Engineer: The target is coenzyme PQQ synthesis protein D (PqqD) from Lachnobacterium bovis, and the site spans helices, strands and adjoining loops.

The target sequence: MFKKHKSSFNYVDYIPSHNPKYKWDKKEKDSNELVTIYIERKNLSDKFAQRFFKKPKVTNVDLDKFGSFVWLKVDGKKTIYEIGKEIKKEYGESVEPLYERLATFIEILRKNQFVKLEKSIKN

The starting nanobody: QVQLQESGGGLVQAGGSLRLSCAASGRTSRLKTMGWFRQAPGKEREFVTAITRFAGIKNYADSVKGRFTISRDNAKNTAYLQMNSLKPEDTAVYYCAGSKENTIGDLFDLSYWGQGTQVTVSS

Folding the sequences together gives this model.
Amino acid sequence: MFKKHKSSFNYVDYIPSHNPKYKWDKKEKDSNELVTIYIERKNLSDKFAQRFFKKPKVTNVDLDKFGSFVWLKVDGKKTIYEIGKEIKKEYGESVEPLYERLATFIEILRKNQFVKLEKSIKN
Amino acid sequence: QVQLQESGGGLVQAGGSLRLSCAASGRTSRLKTMGWFRQAPGKEREFVTAITRFAGIKNYADSVKGRFTISRDNAKNTAYLQMNSLKPEDTAVYYCAGSKENTIGDLFDLSYWGQGTQVTVSS
């Protein structure tokens, strides 16, 4: 629970990894690599949807420049803290408040199952 | 406690463009995600696109990717849908929708809906 422990740096010790269920690609645009994540649906009907609306077979999740940079640094090895250092190196002061933004973004990805988090306890 | 009002619908020839707006009022700090759905006569309401407030993550149905662009102005509490290269099959009532969560692809927690604006694309 990232937000229950605002005085702890434990959230920055988590190691994100991509969920392999979701395909993604990157494309260069204006000297930036921009990521798209694909949500593919099976041919099974969603008969229990509360709103009775049609979900498309494929949806395209576009990340902006910041989100794409973060996504590409997620490797299942680096902690959030280490990813943050790479962001600071690339973007400098323009990304402040860095770790709040980074943690919030990773949590959005986690809640939508695009990434998994593992706690880094190594001694 | 959030009201959504669409505007910008109308009649346009195939290949043309329209820009829809969705103005939010009330307790707008609750709006984490804004998006668009559409419903053609005799068809199910279908997802078109959504954008999160934080990090600007954009999600598009495959049928509109590359033709439609969602954006939002958080200071004005307004979302925009730029629709280019319109086709007769884009004819529908377009509804603005909002969520209290930063949800991507999960549409069951949409709490707020506008009244809709008609878009008609003539062949």

Analyst: The structures and binding effects here are computed, so experiments might show something different. Numbering runs sequentially along each chain, without an antibody scheme.

Engineer: What does p.Phe54Asn do in the binder's CDR2?

Analyst: Phe54 rests against target Arg101, Thr104, Phe105 and Ile108. The substitution is a large predicted loss, with no reliable placement of the binder. A small amide probably cannot cover this largely nonpolar patch.

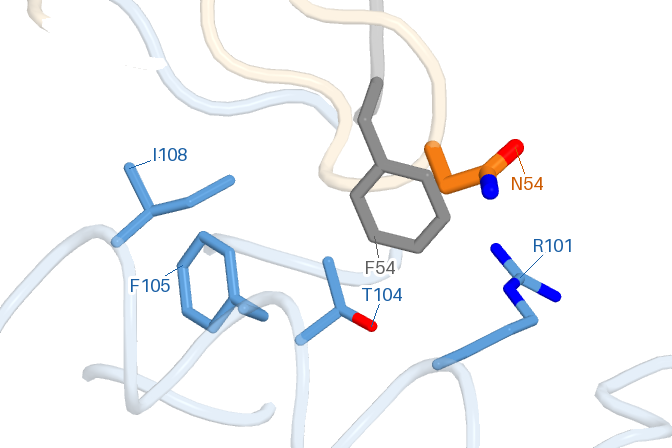
Binder p.Phe54Asn, with the old side chain gray, the new one orange, and target Arg101, Thr104, Phe105 and Ile108 blue. These views use one predicted model apiece and draw its polar contacts as dashes; a bond that most other predictions lack is treated as absent in the text.

Engineer: And p.Phe54Leu, against that same patch?

Analyst: Computed binding drops sharply, and the complex is again uncertain. Leucine is hydrophobic too, so the ring's size or flat shape may matter.

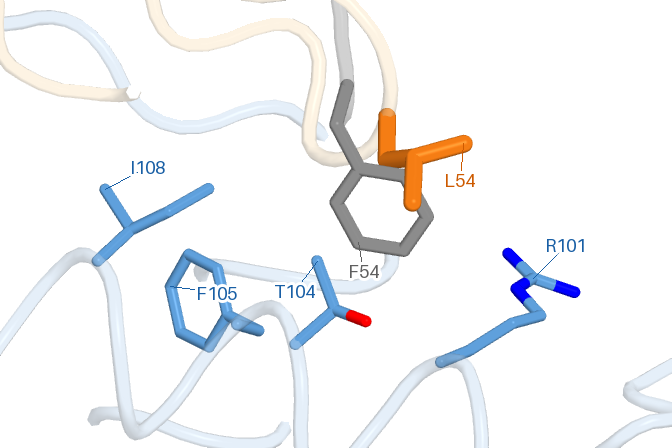
Binder p.Phe54Leu with target Arg101, Thr104, Phe105 and Ile108.

Engineer: What about p.Asn59Arg, also in CDR2?

Analyst: Asn59 touches target Val61. Arginine comes out far behind in the prediction, without a dependable pose. Its length and charge may fit poorly beside this target strand.

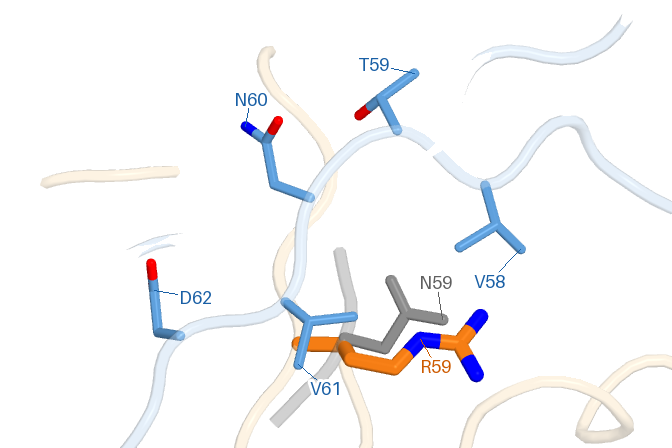
Binder p.Asn59Arg with the target strand from Val58 to Asp62.

Engineer: How does p.Leu110Asp fare in CDR3?

Analyst: Leu110 has no consistent target contact, yet the substitution is predicted to be very damaging, leaving no trustworthy pose. The contacts don't explain this, though leucine might support the loop's shape.

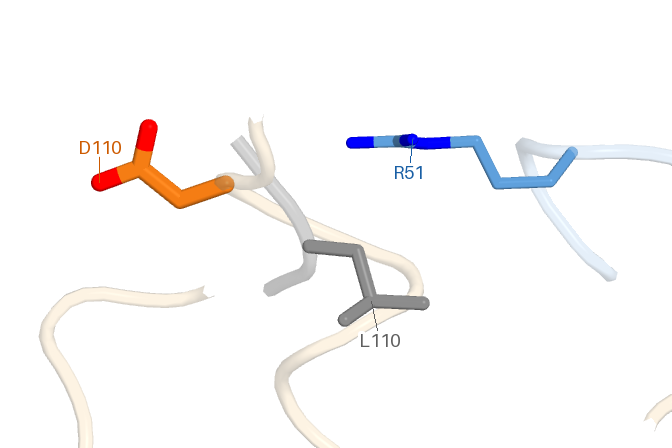
Binder p.Leu110Asp, laid onto the earlier design's pose, with target Arg51.

Engineer: What if p.Asn59Ile replaces the amide next to target Val61?

Analyst: Computed binding goes down. Ile59 meets target Val58 instead, and the binder shifts, losing backbone hydrogen bonds from its Arg45 and Phe47 to target Lys54. A branched, nonpolar side chain may disturb the alignment.

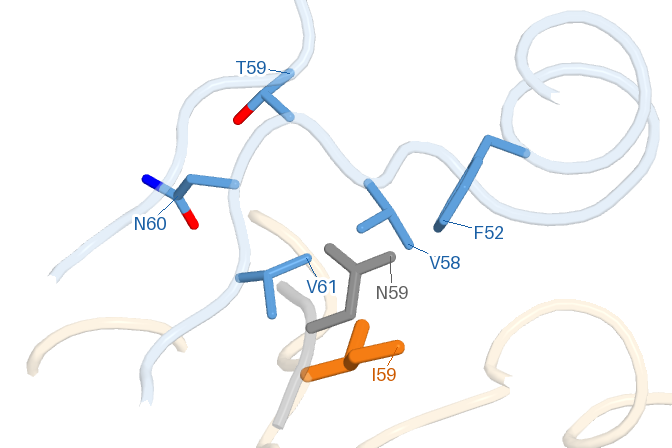
Binder p.Asn59Ile with target Phe52, Val58, Thr59, Asn60 and Val61.

Engineer: What happens with p.Ile57Pro in CDR2?

Analyst: Ile57 nestles against target Leu63 and Phe105. Proline brings a large predicted loss and no convincing complex. It likely sacrifices hydrophobic contact and distorts the neighbouring backbone, which pairs with the target strand.

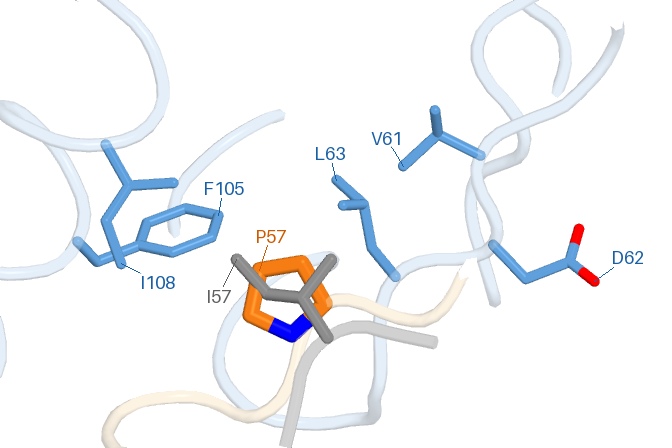
Binder p.Ile57Pro with target Val61, Asp62, Leu63, Phe105 and Ile108.

Engineer: And p.Asn59Gln, at the contact with target Val61?

Analyst: It comes out far ahead in the prediction and becomes the working design. Gln59 keeps that contact and hydrogen-bonds to target Thr59. Binder Asp106 gains a bond to target Ser45, while binder Phe47 loses its bond to target Lys54. A neutral amide seems to suit this partly polar surface.

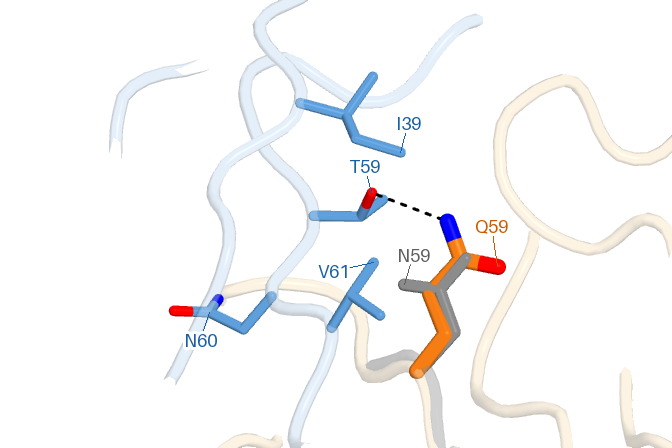
Binder p.Asn59Gln with target Ile39, Thr59, Asn60 and Val61.

Engineer: With Gln59 in place, what does p.Glu101Trp do?

Analyst: Glu101, in CDR3, forms a salt bridge with target Lys111. Computed binding falls steeply. Tryptophan only grazes the lysine, the binder moves, and its Asp106 leaves target Ser45. Losing the charge pair plausibly unsettles the loop.

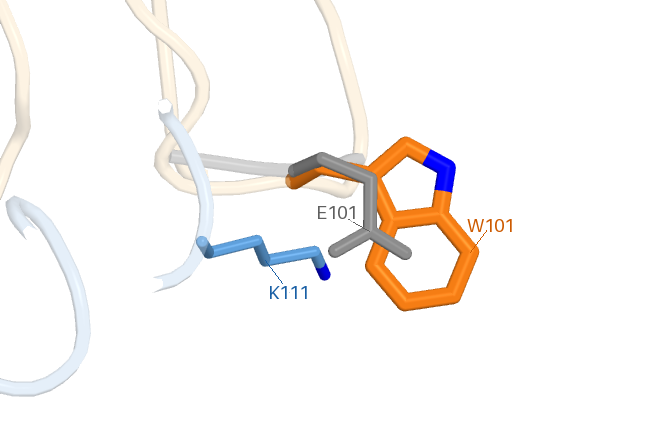
Binder p.Glu101Trp with target Lys111.

Engineer: How about p.Gly56Ser in CDR2?

Analyst: Gly56 just brushes target Asp62 and Asp64. Serine is a predicted loss. It adds a backbone hydrogen bond with target Asp64 and touches target Phe105, but binder Asp62 loses its backbone bond to target Val58. The local fit may come at the expense of pairing farther along.

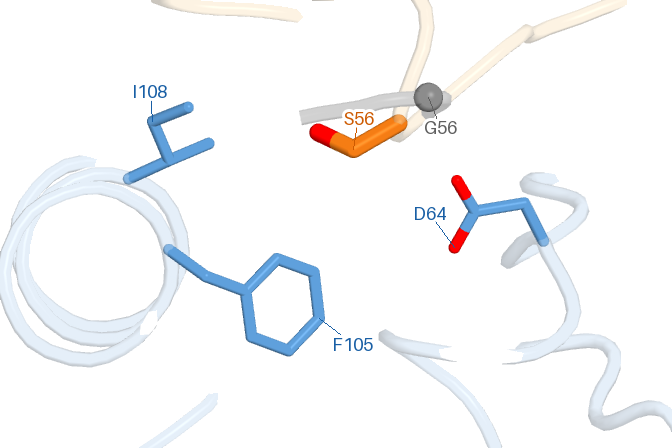
Binder p.Gly56Ser with target Asp64, Phe105 and Ile108.

Engineer: What comes of p.Ile104Lys in CDR3?

Analyst: Ile104 lies against target Val61, and its backbone bonds to target Asn112. Lysine is predicted to be severely damaging, and the binder's placement becomes uncertain. Putting a charge against a nonpolar side chain is the likely cost.

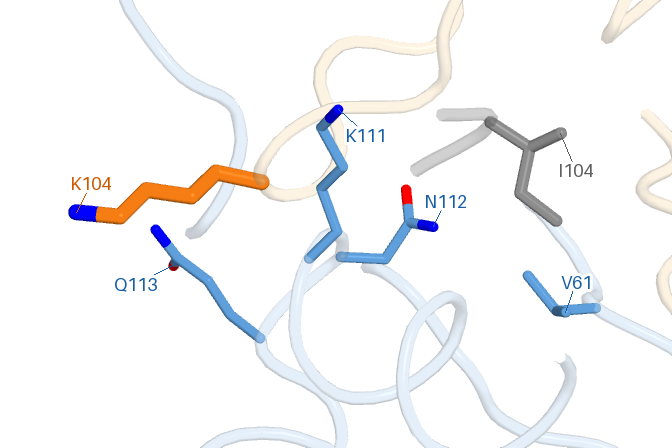
Binder p.Ile104Lys, laid onto the earlier design's pose, with target Val61, Lys111, Asn112 and Gln113.

Engineer: And p.Gly56Trp, where glycine skims target Asp62 and Asp64?

Analyst: It comes out behind in the prediction. Tryptophan makes a backbone bond with target Asp64 and spreads over target residues including Phe66, Val70, Ile87 and Phe105. However, binder Ala55 leaves that Phe105, and binder Asn102 loses its bond to target Asn112. As with serine, new contacts appear to displace existing ones.

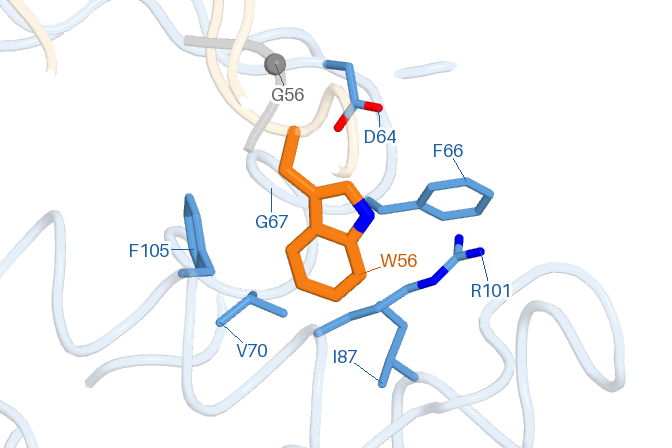
Binder p.Gly56Trp with target Asp64, Phe66, Gly67, Val70, Ile87, Arg101 and Phe105.

Engineer: What does the round with p.Asn102Asp show?

Analyst: Asn102, in CDR3, touches target Ile108 and bonds through its backbone to target Asn112. Aspartate is predicted to be advantageous and joins Gln59 in the working design. Both contacts persist, while binder Asp106, Leu107 and Phe108 add contacts with target Ser45, Gln113 and Arg51, respectively. The negative charge may complement nearby target Lys111.

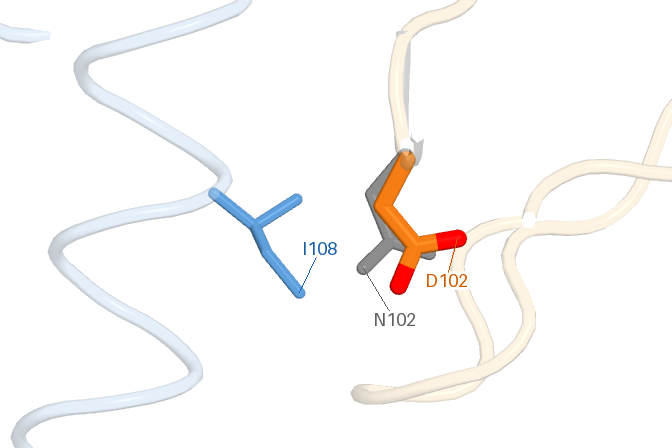
Binder p.Asn102Asp with target Ile108.

Engineer: What about p.Lys58His in CDR2?

Analyst: Lys58 pairs backbone to backbone with target Asp62. Histidine gives a large predicted loss. That pairing survives, but hydrogen bonds from binder Asp62 to target Val58 and from binder Asp106 to target Ser45 disappear. The local contact doesn't explain these distant changes.

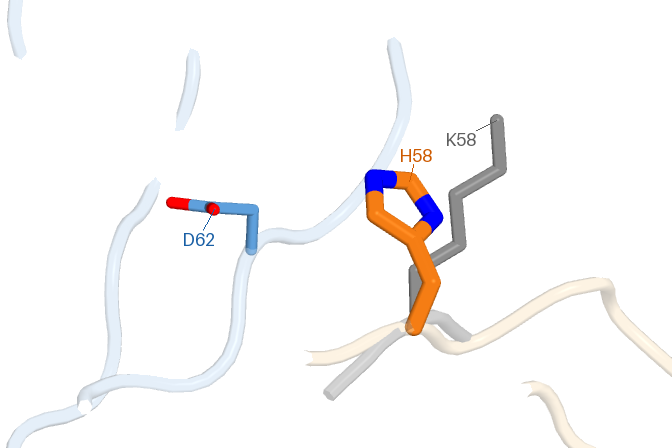
Binder p.Lys58His with target Asp62.

Engineer: And p.Gln59Asn, which returns to the starting residue?

Analyst: Gln59 touches target Thr59 and Val61, hydrogen-bonding to the former. Computed binding goes up, so the working design takes asparagine and keeps Asp102. Asn59 holds the Thr59 bond and Val61 contact and adds a bond to target Asn60's backbone. Glutamine led earlier, so the preferred amide length may depend on binder residue 102.

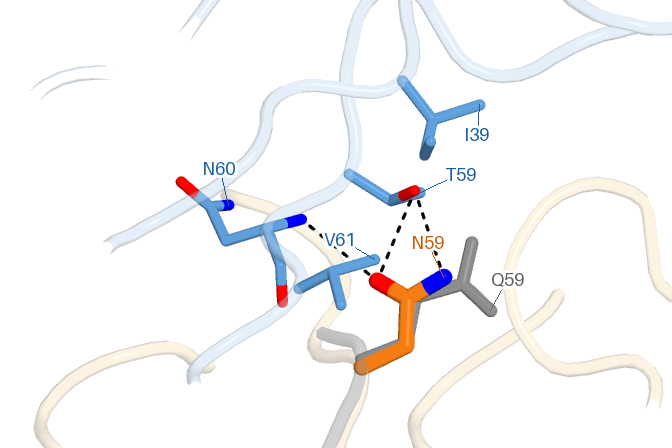
Binder p.Gln59Asn with target Ile39, Thr59, Asn60 and Val61.

Engineer: How does p.Asp109Ile fare in CDR3?

Analyst: Asp109 makes only glancing contact with target Arg51. Isoleucine comes out far behind in the prediction and finds no steady partner. Binder Arg45 and Phe47 regain backbone bonds to target Lys54, but binder Phe37 and Glu44 lose target Phe52 and Phe53. The acid may have offered charge attraction or supported the loop.

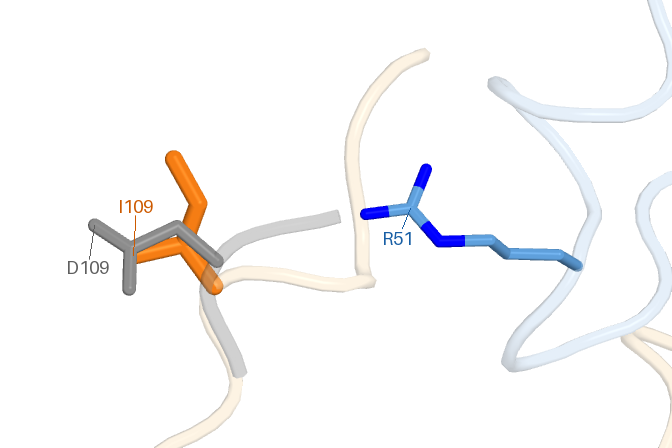
Binder p.Asp109Ile with target Arg51.

Engineer: Which design is best overall?

Analyst: The predictions favor this sequence: QVQLQESGGGLVQAGGSLRLSCAASGRTSRLKTMGWFRQAPGKEREFVTAITRFAGIKNYADSVKGRFTISRDNAKNTAYLQMNSLKPEDTAVYYCAGSKEDTIGDLFDLSYWGQGTQVTVSS

Because position 59 reverted, it differs from the start only by p.Asn102Asp, yet shows a large predicted gain over it. In this complex, binder Asp102 forms a salt bridge with target Lys111.

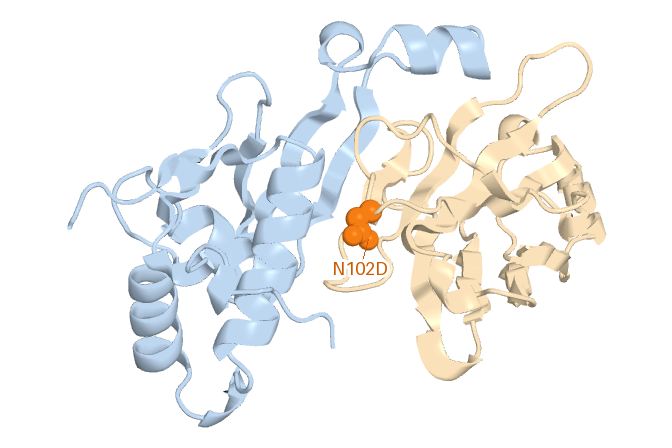
The whole final complex, with the target pale blue, the binder pale orange and the p.Asn102Asp side chain as orange spheres.

Engineer: So what does this target want from a binder?

Analyst: The predictions favor backbone pairing from binder Lys58 and Tyr60 to target Asp62 and Asn60, with a neutral amide at binder position 59, preferably asparagine when Asp102 is present. They favor hydrophobic side chains at binder Ile57, against target Leu63, Phe105 and Ile108, and at binder Ile104, against target Phe114. Acids suit binder positions 101 and 102, near target Lys111. Binder Asp106 bonds to target Ser45, and binder Phe37, Phe108, Leu110 and Trp113 cover target Phe48 and Phe52, though of these only Leu110 was varied.

The predictions also favor keeping binder Phe54 and Asp109, although neither makes a steady contact in the final complex. They argue against replacing binder Gly56 with serine or tryptophan, and against proline at 57, histidine at 58, arginine or isoleucine at 59, lysine at 104 and aspartate at 110.